Side-chain chemistry of a minibinder against the bacterial LPS-assembly lipoprotein

This site on the bacterial LPS-assembly lipoprotein poses a problem of mixed chemistry. Arginine-rich strands lie beside acidic loops and exposed nonpolar side chains, so a binder must cover greasy patches while accommodating charges of both signs. All structures and binding effects here are computed by a predictive model, not measured.

Target sequence: MWCSDGAARRRLGGLLLLGLPLLLAACNLRPLYSGAAGARLDTELAAIAIETPKTRTGWLLREQLERDLRASGRREEPRYLLRVRLERRQRPLAIQLDDSTTRFDLTLAAFFTLLDRADGKPIYRSSVRRIASYNVVDAPFATLIAEQDAERRAAVEISRAIRTRLALFFADREP

Starting minibinder, 72 residues: SEEERERLERRLRLLQIMLPLLQKQERVPGDFDGDEEEDAALAEERARADAEQERDIADTERQIAEVEARLA

Predicted starting complex, target first:
């Protein structure tokens, strides 16, 4: 008794076997930015109201999220609430540059929950973490400017990471 | 020497600027969002980050004391 491995006996079966993995791969790898799928994503992202902490870093992130989630220019009534919580830390790198300069890493971590506004239930939670470096110098004003620039750069990267996570969530969320 | 004193004074100013930056932090109120596995990983990362911050602060304070002693 042989399971003839249909492929050997049915040359059309061989083509189907080769085609089946390709079809499964296509189903598993959905393009996020193509045509109608891209338009639906833009609509979902535009429907997200944004809540961040009332801190400098929180305001920077909210500003950047407004840009990133509404990049299509669509105006939508809010259907979701994105609630973001932040953790911010700084540390020196091990190597001092000289007596007047050292390099710092600013780490920004965002923990976020996407809520459905209709029932207030969380439908997605995740976190993202980004690092931006800057030089600390023995001039306080120059150091303040460098720190604020690093905060902005980290917030930009965090916002883009959040958008990517939301895009994947909506892409996987099928009726 | 005068060159060494000036170098130590620059280093002291740098270290004094560094210390408040190391002490800045912003933390999620309530710590966790209810995902048990994510919360455990987050708690572990926070413990590591807290230990690193304490070491960085202590190292900076030690260096300040060393420079001040050499300037005395």
């Amino acid at each position: 008794m042989w399971c003839s491995d249909g492929a050997a006996r049915r040359r059309l079966g061989g083509l189907l076997l080769l085609g089946l993995p390709l079809l499964l791969a296509a189903c598993n790898l959905r393009p996020l930015y193509s045509g109608a799928a891209g338009a639906r994503l833009d609509t979902e992202l535009a429907a997200i109201a944004i809540e961040t902490p009332k801190t400098r870093t929180g305001w920077l992130l909210r500003e950047q999220l407004e840009r990133d989630l509404r990049a299509s220019g669509r105006r939508e009534e809010p259907r979701y609430l994105l609630r973001v919580r932040l953790e911010r830390r700084q540390r020196p790198l091990a190597i001092q540059l000289d007596d007047s300069t050292t390099r710092f890493d600013l780490t920004l971590a965002a923990f976020f929950t996407l809520l459905d506004r209709a029932d207030g239930k969380p439908i997605y939670r995740s976190s993202v973490r980004r690092i931006a470096s800057y030089n600390v110098v023995d001039a306080p004003f120059a150091t303040l400017i460098a720190e604020q620039d690093a905060e902005r750069r980290a917030a930009v990267e965090i916002s883009r990471a959040i958008r990517t996570r939301l895009a994947l969530f909506f892409a996987d969320r099928e009726p | 020497s005068e060159e060494e004193r000036e170098r130590l004074e620059r280093r002291l100013r740098l270290l004094q600027i560094m210390l408040p930056l190391l002490q800045k932090q912003e933390r999620v109120p309530g710590d966790f969002d209810g995902d048990e596995e994510e919360d455990a990983a987050l708690a572990e990362e926070r413990a590591r980050a807290d230990a690193e911050q304490e070491r960085d602060i202590a190292d900076t304070e030690r260096q300040i004391a060393e420079v001040e002693a050499r300037l005395a």

The binder's first helix lays L14, I17, M18, L21 and L22 across a target surface that includes F104 and V136. A loop then pairs with the target's backbone at L86 and R88, and the second helix forms salt bridges with target E87, R89 and R91. Each step makes substitutions in the best binder so far, called the incumbent.

1. Q: What follows from Q25R and G30P in the loop, with D56N in the second helix?

A: Predicted affinity is about the same, and the incumbent stays. Binder N56 still lies against target P92 but, being uncharged, loses the salt bridge to R91. Binder Q53 gains a hydrogen bond to the backbone of target Q90, which may compensate. Both loop positions have little or no target contact.

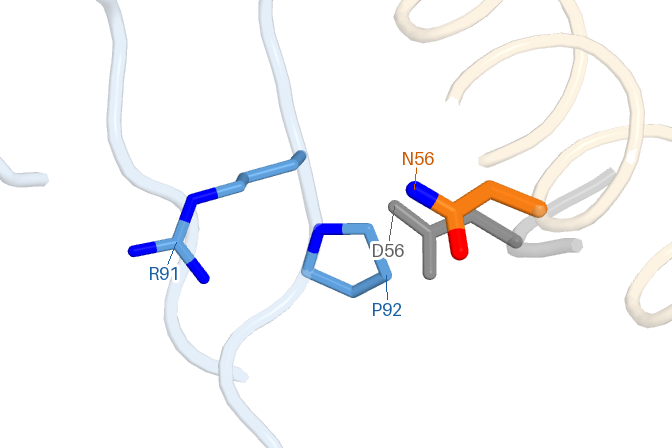
D56N beside target R91 and P92, with the old side chain gray, the new one orange and target residues blue. In every panel, a dashed line is a polar contact in that particular model; the discussion ignores those that don't recur across predictions.

2. Q: How does the binder fare with L22V, R27D and D56A?

A: The modelled interaction holds level, so none is kept. The shorter V22 retains target P92 and F104 but no longer reaches R91. Reversing the charge at loop position 27 trades a salt bridge with target E87 for one with R89, while A56 gives up the bridge to R91. With opposite target charges so close together, either charge at 27 meets both attraction and repulsion.

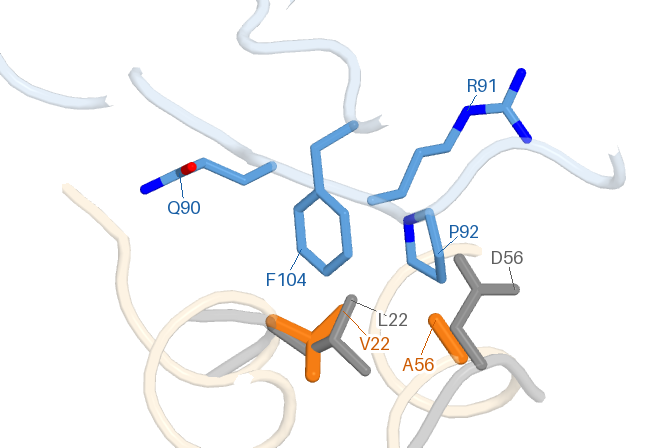
L22V and D56A with target Q90, R91, P92 and F104.

3. Q: What do L14Y and M18F in the first helix do alongside L42S in the second?

A: Predicted affinity falls sharply, and the incumbent stands. Both aromatics keep the old contacts, with Y14 adding a hydrogen bond to target T102 and F18 reaching P92. The small, polar S42 loses leucine's contact with target F111. Uncovering F111 or fitting bulky rings poorly could be responsible, but the step cannot separate these causes.

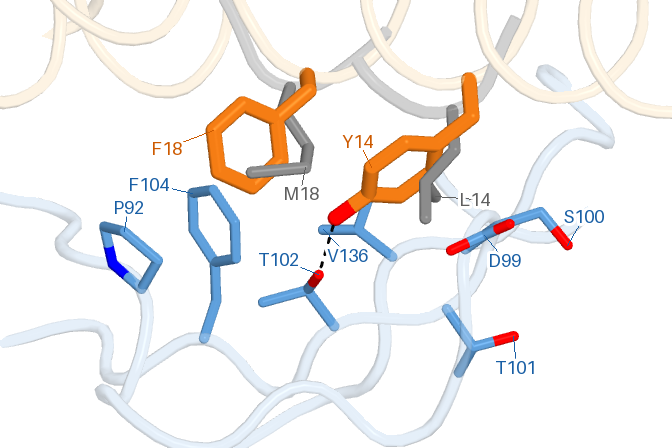
L14Y and M18F among target P92, D99, S100, T101, T102, F104 and V136.

4. Q: What happens when the second helix takes E52D and Q53I?

A: Expected binding is much as before, and neither carries forward. D52 rests against target R91 as glutamate did. Binder Q53 only grazed target R89, whereas I53 leans on R91, an added contact that brings no evident benefit.

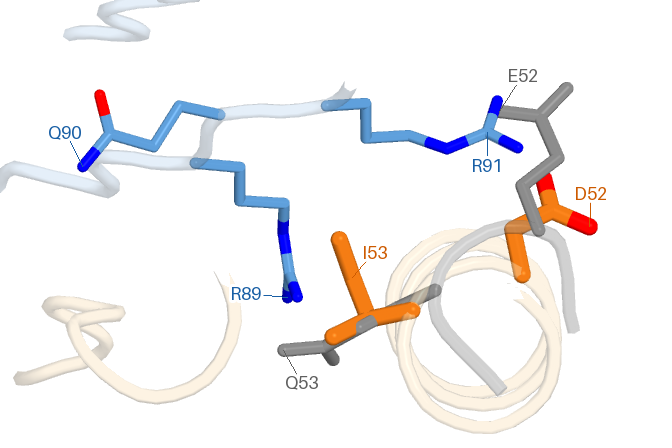
E52D and Q53I near target R89, Q90 and R91.

5. Q: What is the effect of M18I, L21P and A51E?

A: This variant is predicted to bind far more weakly and is dropped. I18 and P21 still touch target F104, but they lose T102 and V136 respectively. Proline lacks a backbone amide hydrogen and isoleucine branches close to the backbone, so both may disturb the first helix. Position 51 makes no lasting target contact in either form.

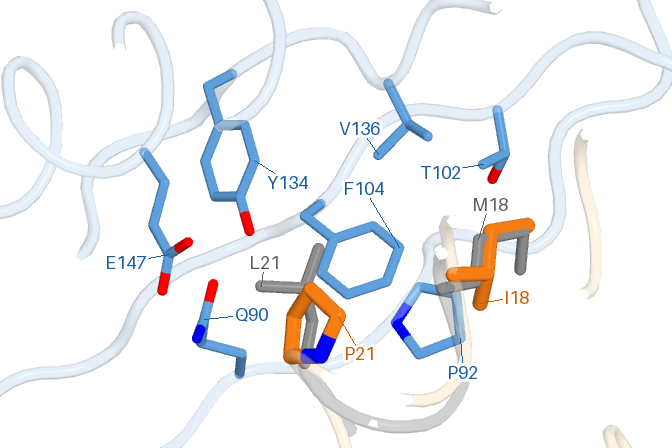
M18I and L21P with nearby target residues including T102, F104 and V136.

6. Q: How do L14E, E26Y and Q53F compare with the incumbent?

A: The modelled interaction gets weaker, so they are set aside. E14 loses target S100, T101 and V136 and lies against V137 and D138, where acid may repel acid. In the loop, Y26 keeps the backbone pairing with target R88 and touches L86, but loses the hydrogen bond to T55. F53 finds no stable partner. The loss could arise at 14, at 26 or from the combination.

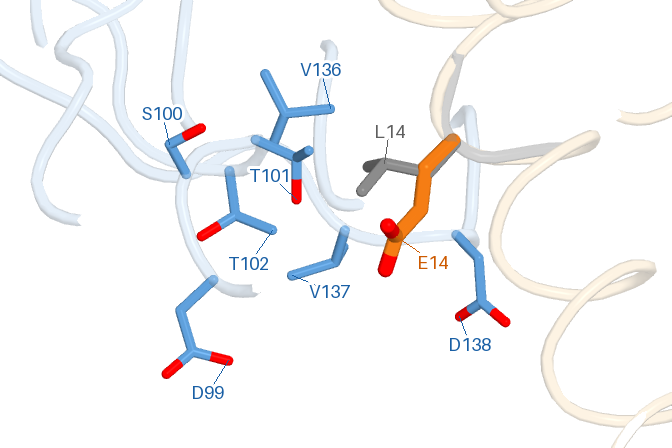
L14E amid target D99 to T102 and V136 to D138.

7. Q: What comes of P29D in the loop and D59V in the second helix?

A: Predicted affinity hardly moves, and the incumbent remains. Neither position engages the target consistently before or after, which probably explains why such different side chains are tolerated.

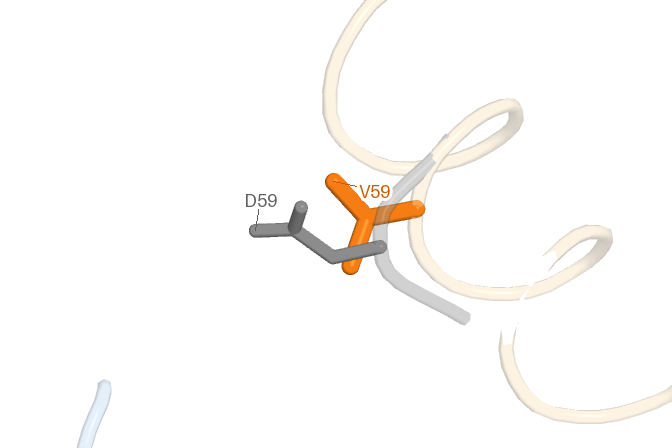
D59V, with no target residue near enough to draw.

8. Q: What results from V28P, R55E and V67T?

A: The variant is expected to be a comparable binder and is not adopted. Proline at loop position 28 cannot donate valine's backbone hydrogen bond to target L86, but it nestles against R85 and L86, perhaps making up the difference. Positions 55 and 67 remain off the interface.

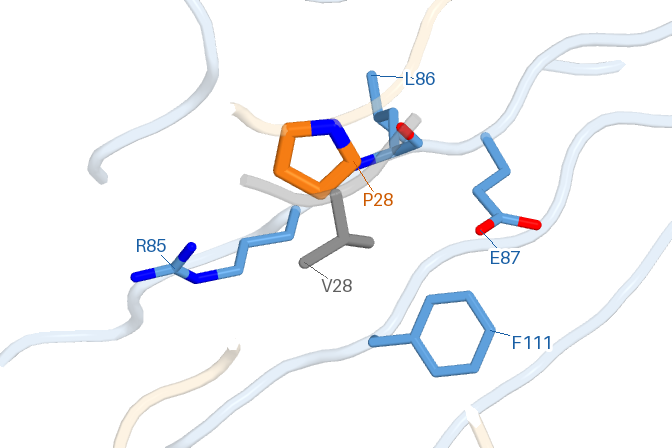
V28P beside target R85, L86, E87 and F111.

9. Q: What if the second helix carries R46K and E52W?

A: Modelled binding is essentially unchanged, and both are left behind. K46 loses arginine's salt bridge to target E87 and sits near the similarly charged R89. W52 lies against target R91, as glutamate did. The bridge from position 46 therefore looks dispensable.

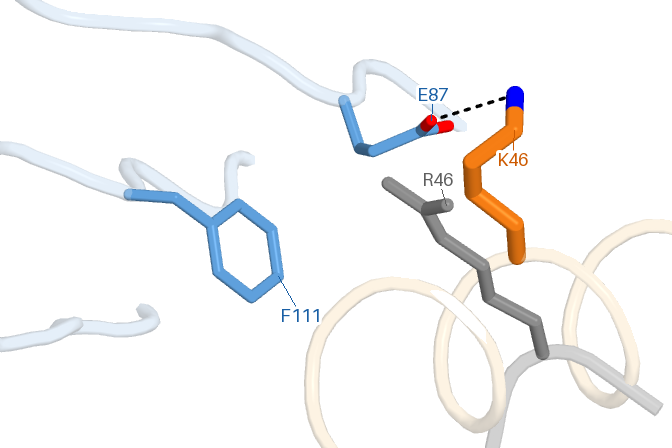
R46K with target E87 and F111.

10. Q: How does D56N behave when paired with E66A?

A: Predicted affinity stays level, and the incumbent continues. N56 again keeps target P92 and loses the bridge to R91. Because position 66 is away from the interface, this is cleaner evidence that the bridge adds little, perhaps because water competes for both charges.

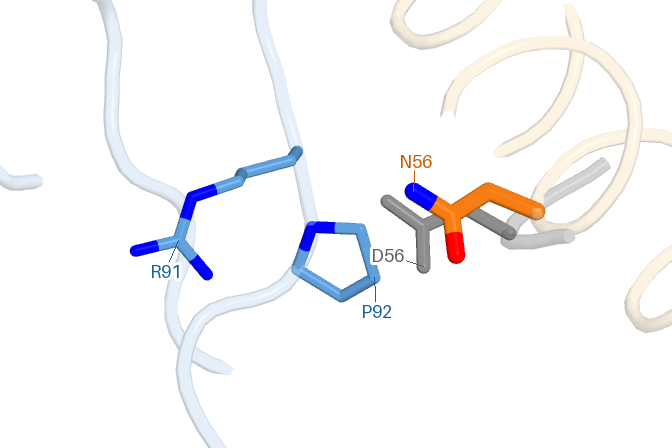
D56N next to target R91 and P92.

11. Q: What about L14R together with D56N?

A: The variant is predicted to bind about as tightly and is not retained. R14 leaves target V136 and V137 but keeps S100 and T101, touches D138, and hydrogen-bonds to T102 and the D99 backbone. A long, positive side chain plausibly suits these acidic loops better than glutamate did. N56 loses its bridge as before.

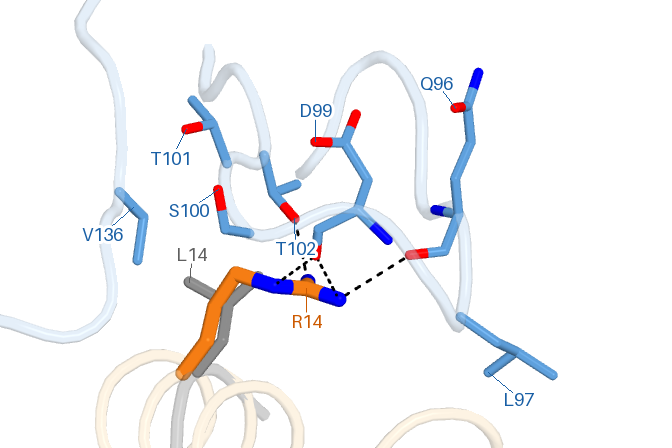
L14R among target Q96, L97, D99 to T102 and V136.

12. Q: Where do M18V, L22D and K24R leave the design?

A: It is expected to be a weaker binder, so the incumbent holds. V18 keeps target F104 but loses T102. D22 only brushes the P92 and F104 surface that leucine covered, and a carboxylate is probably a poor match there. R24 preserves the salt bridge to target E147, making the first two substitutions the likelier causes.

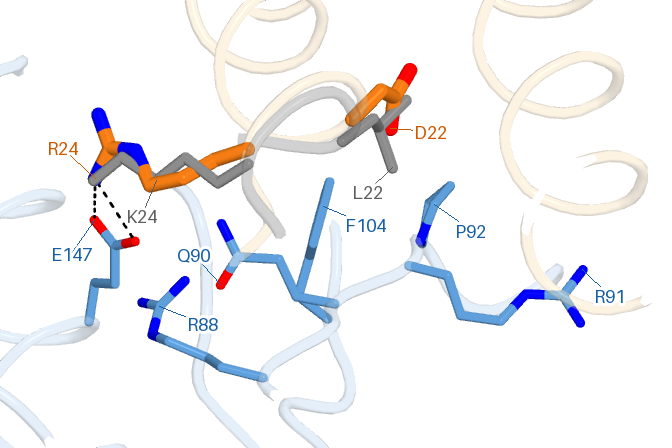
K24R and L22D with target R88, Q90, R91, P92, F104 and E147.

13. Q: What follows from D35T in the loop and R46Q in the second helix?

A: Predicted affinity rises, and this variant becomes the incumbent. Q46 stays against target E87, replacing the salt bridge with a hydrogen bond. Binder V28 gains a backbone hydrogen bond to E87, and binder Q25 bonds to target R89. A neutral amide may satisfy E87 without bringing positive charge near R89, as lysine did. Position 35 has no regular target contact, though its share cannot be excluded.

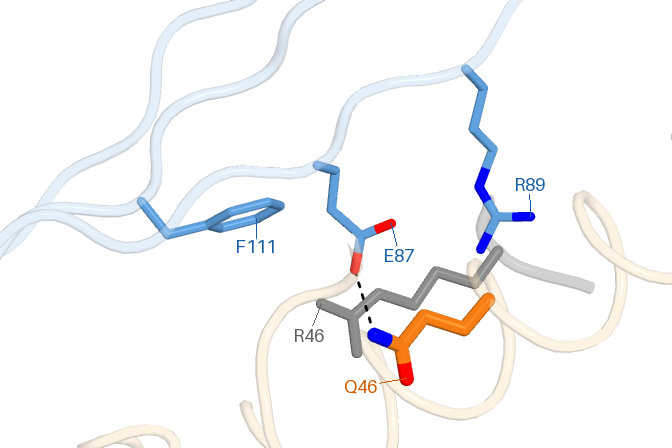
R46Q beside target E87, R89 and F111.

14. Q: What is the effect of Q25V, F32W and D39R?

A: The design is predicted to bind more tightly, and all three carry forward. V25 exchanges a hydrogen bond with target R89 for close packing against it. W32 keeps target F111 while losing R85, and neighbouring binder D33 gains a hydrogen bond to target T113. Position 39 stays out of contact. The loop may be seated better, but no single substitution can take the credit.

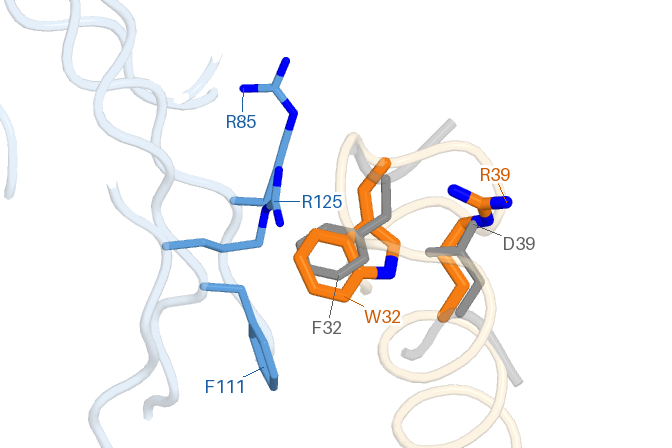
F32W and D39R with target R85, F111 and R125.

15. Q: How does the binder respond to L21N and T35E?

A: The modelled interaction is about as strong, so the incumbent is kept. N21 retains target F104, loses V136 and E147, and hydrogen-bonds to Y134 and, through its backbone, to Q90. E35 forms a salt bridge with target R125, which threonine scarcely reached. These polar gains may offset the lost packing.

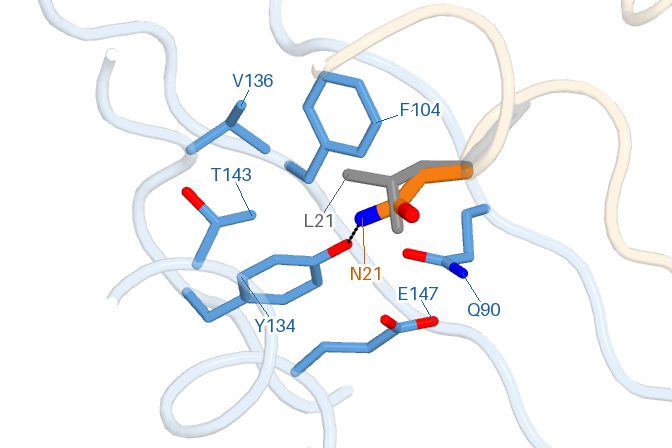
L21N among target Q90, F104, Y134, V136, T143 and E147.

The best design overall comes from step 14. It carries Q25V, F32W, D35T, D39R and R46Q, and is predicted to bind far more tightly than the start, in a confidently modelled interface.

Final sequence: SEEERERLERRLRLLQIMLPLLQKVERVPGDWDGTEEERAALAEEQARADAEQERDIADTERQIAEVEARLA

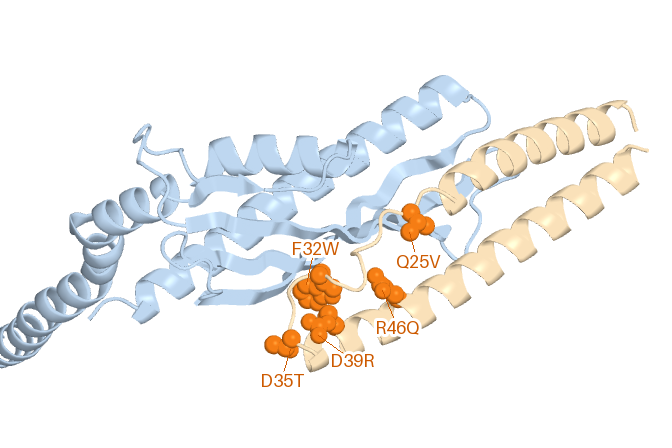
The final complex, with the target pale blue, the binder pale orange and side chains that differ from the start as orange spheres.

For this target, the predictions favor a largely nonpolar first-helix face, with binder L14, I17, M18, L21 and L22 covering the surface around target P92, F104, V136 and P140. Flexible methionine is the safest choice at 18, since every variant replacing it fares worse, although none changes it alone. Arginine at 14, asparagine at 21 and valine at 22 are tolerated. Acids at 14 or 22, proline at 21 and paired aromatics at 14 and 18 occur only in losing combinations and are best avoided.

Along the target's strands, the predictions favor backbone pairing through binder E26 and V28, with E26 also bonding to target T55. They also favor nonpolar V25 against target R89, W32 and L42 over F111, and neutral Q46 at E87. Individual salt bridges from binder positions 27, 46 and 56 appear negotiable, so they should not be pursued at the cost of that close fit.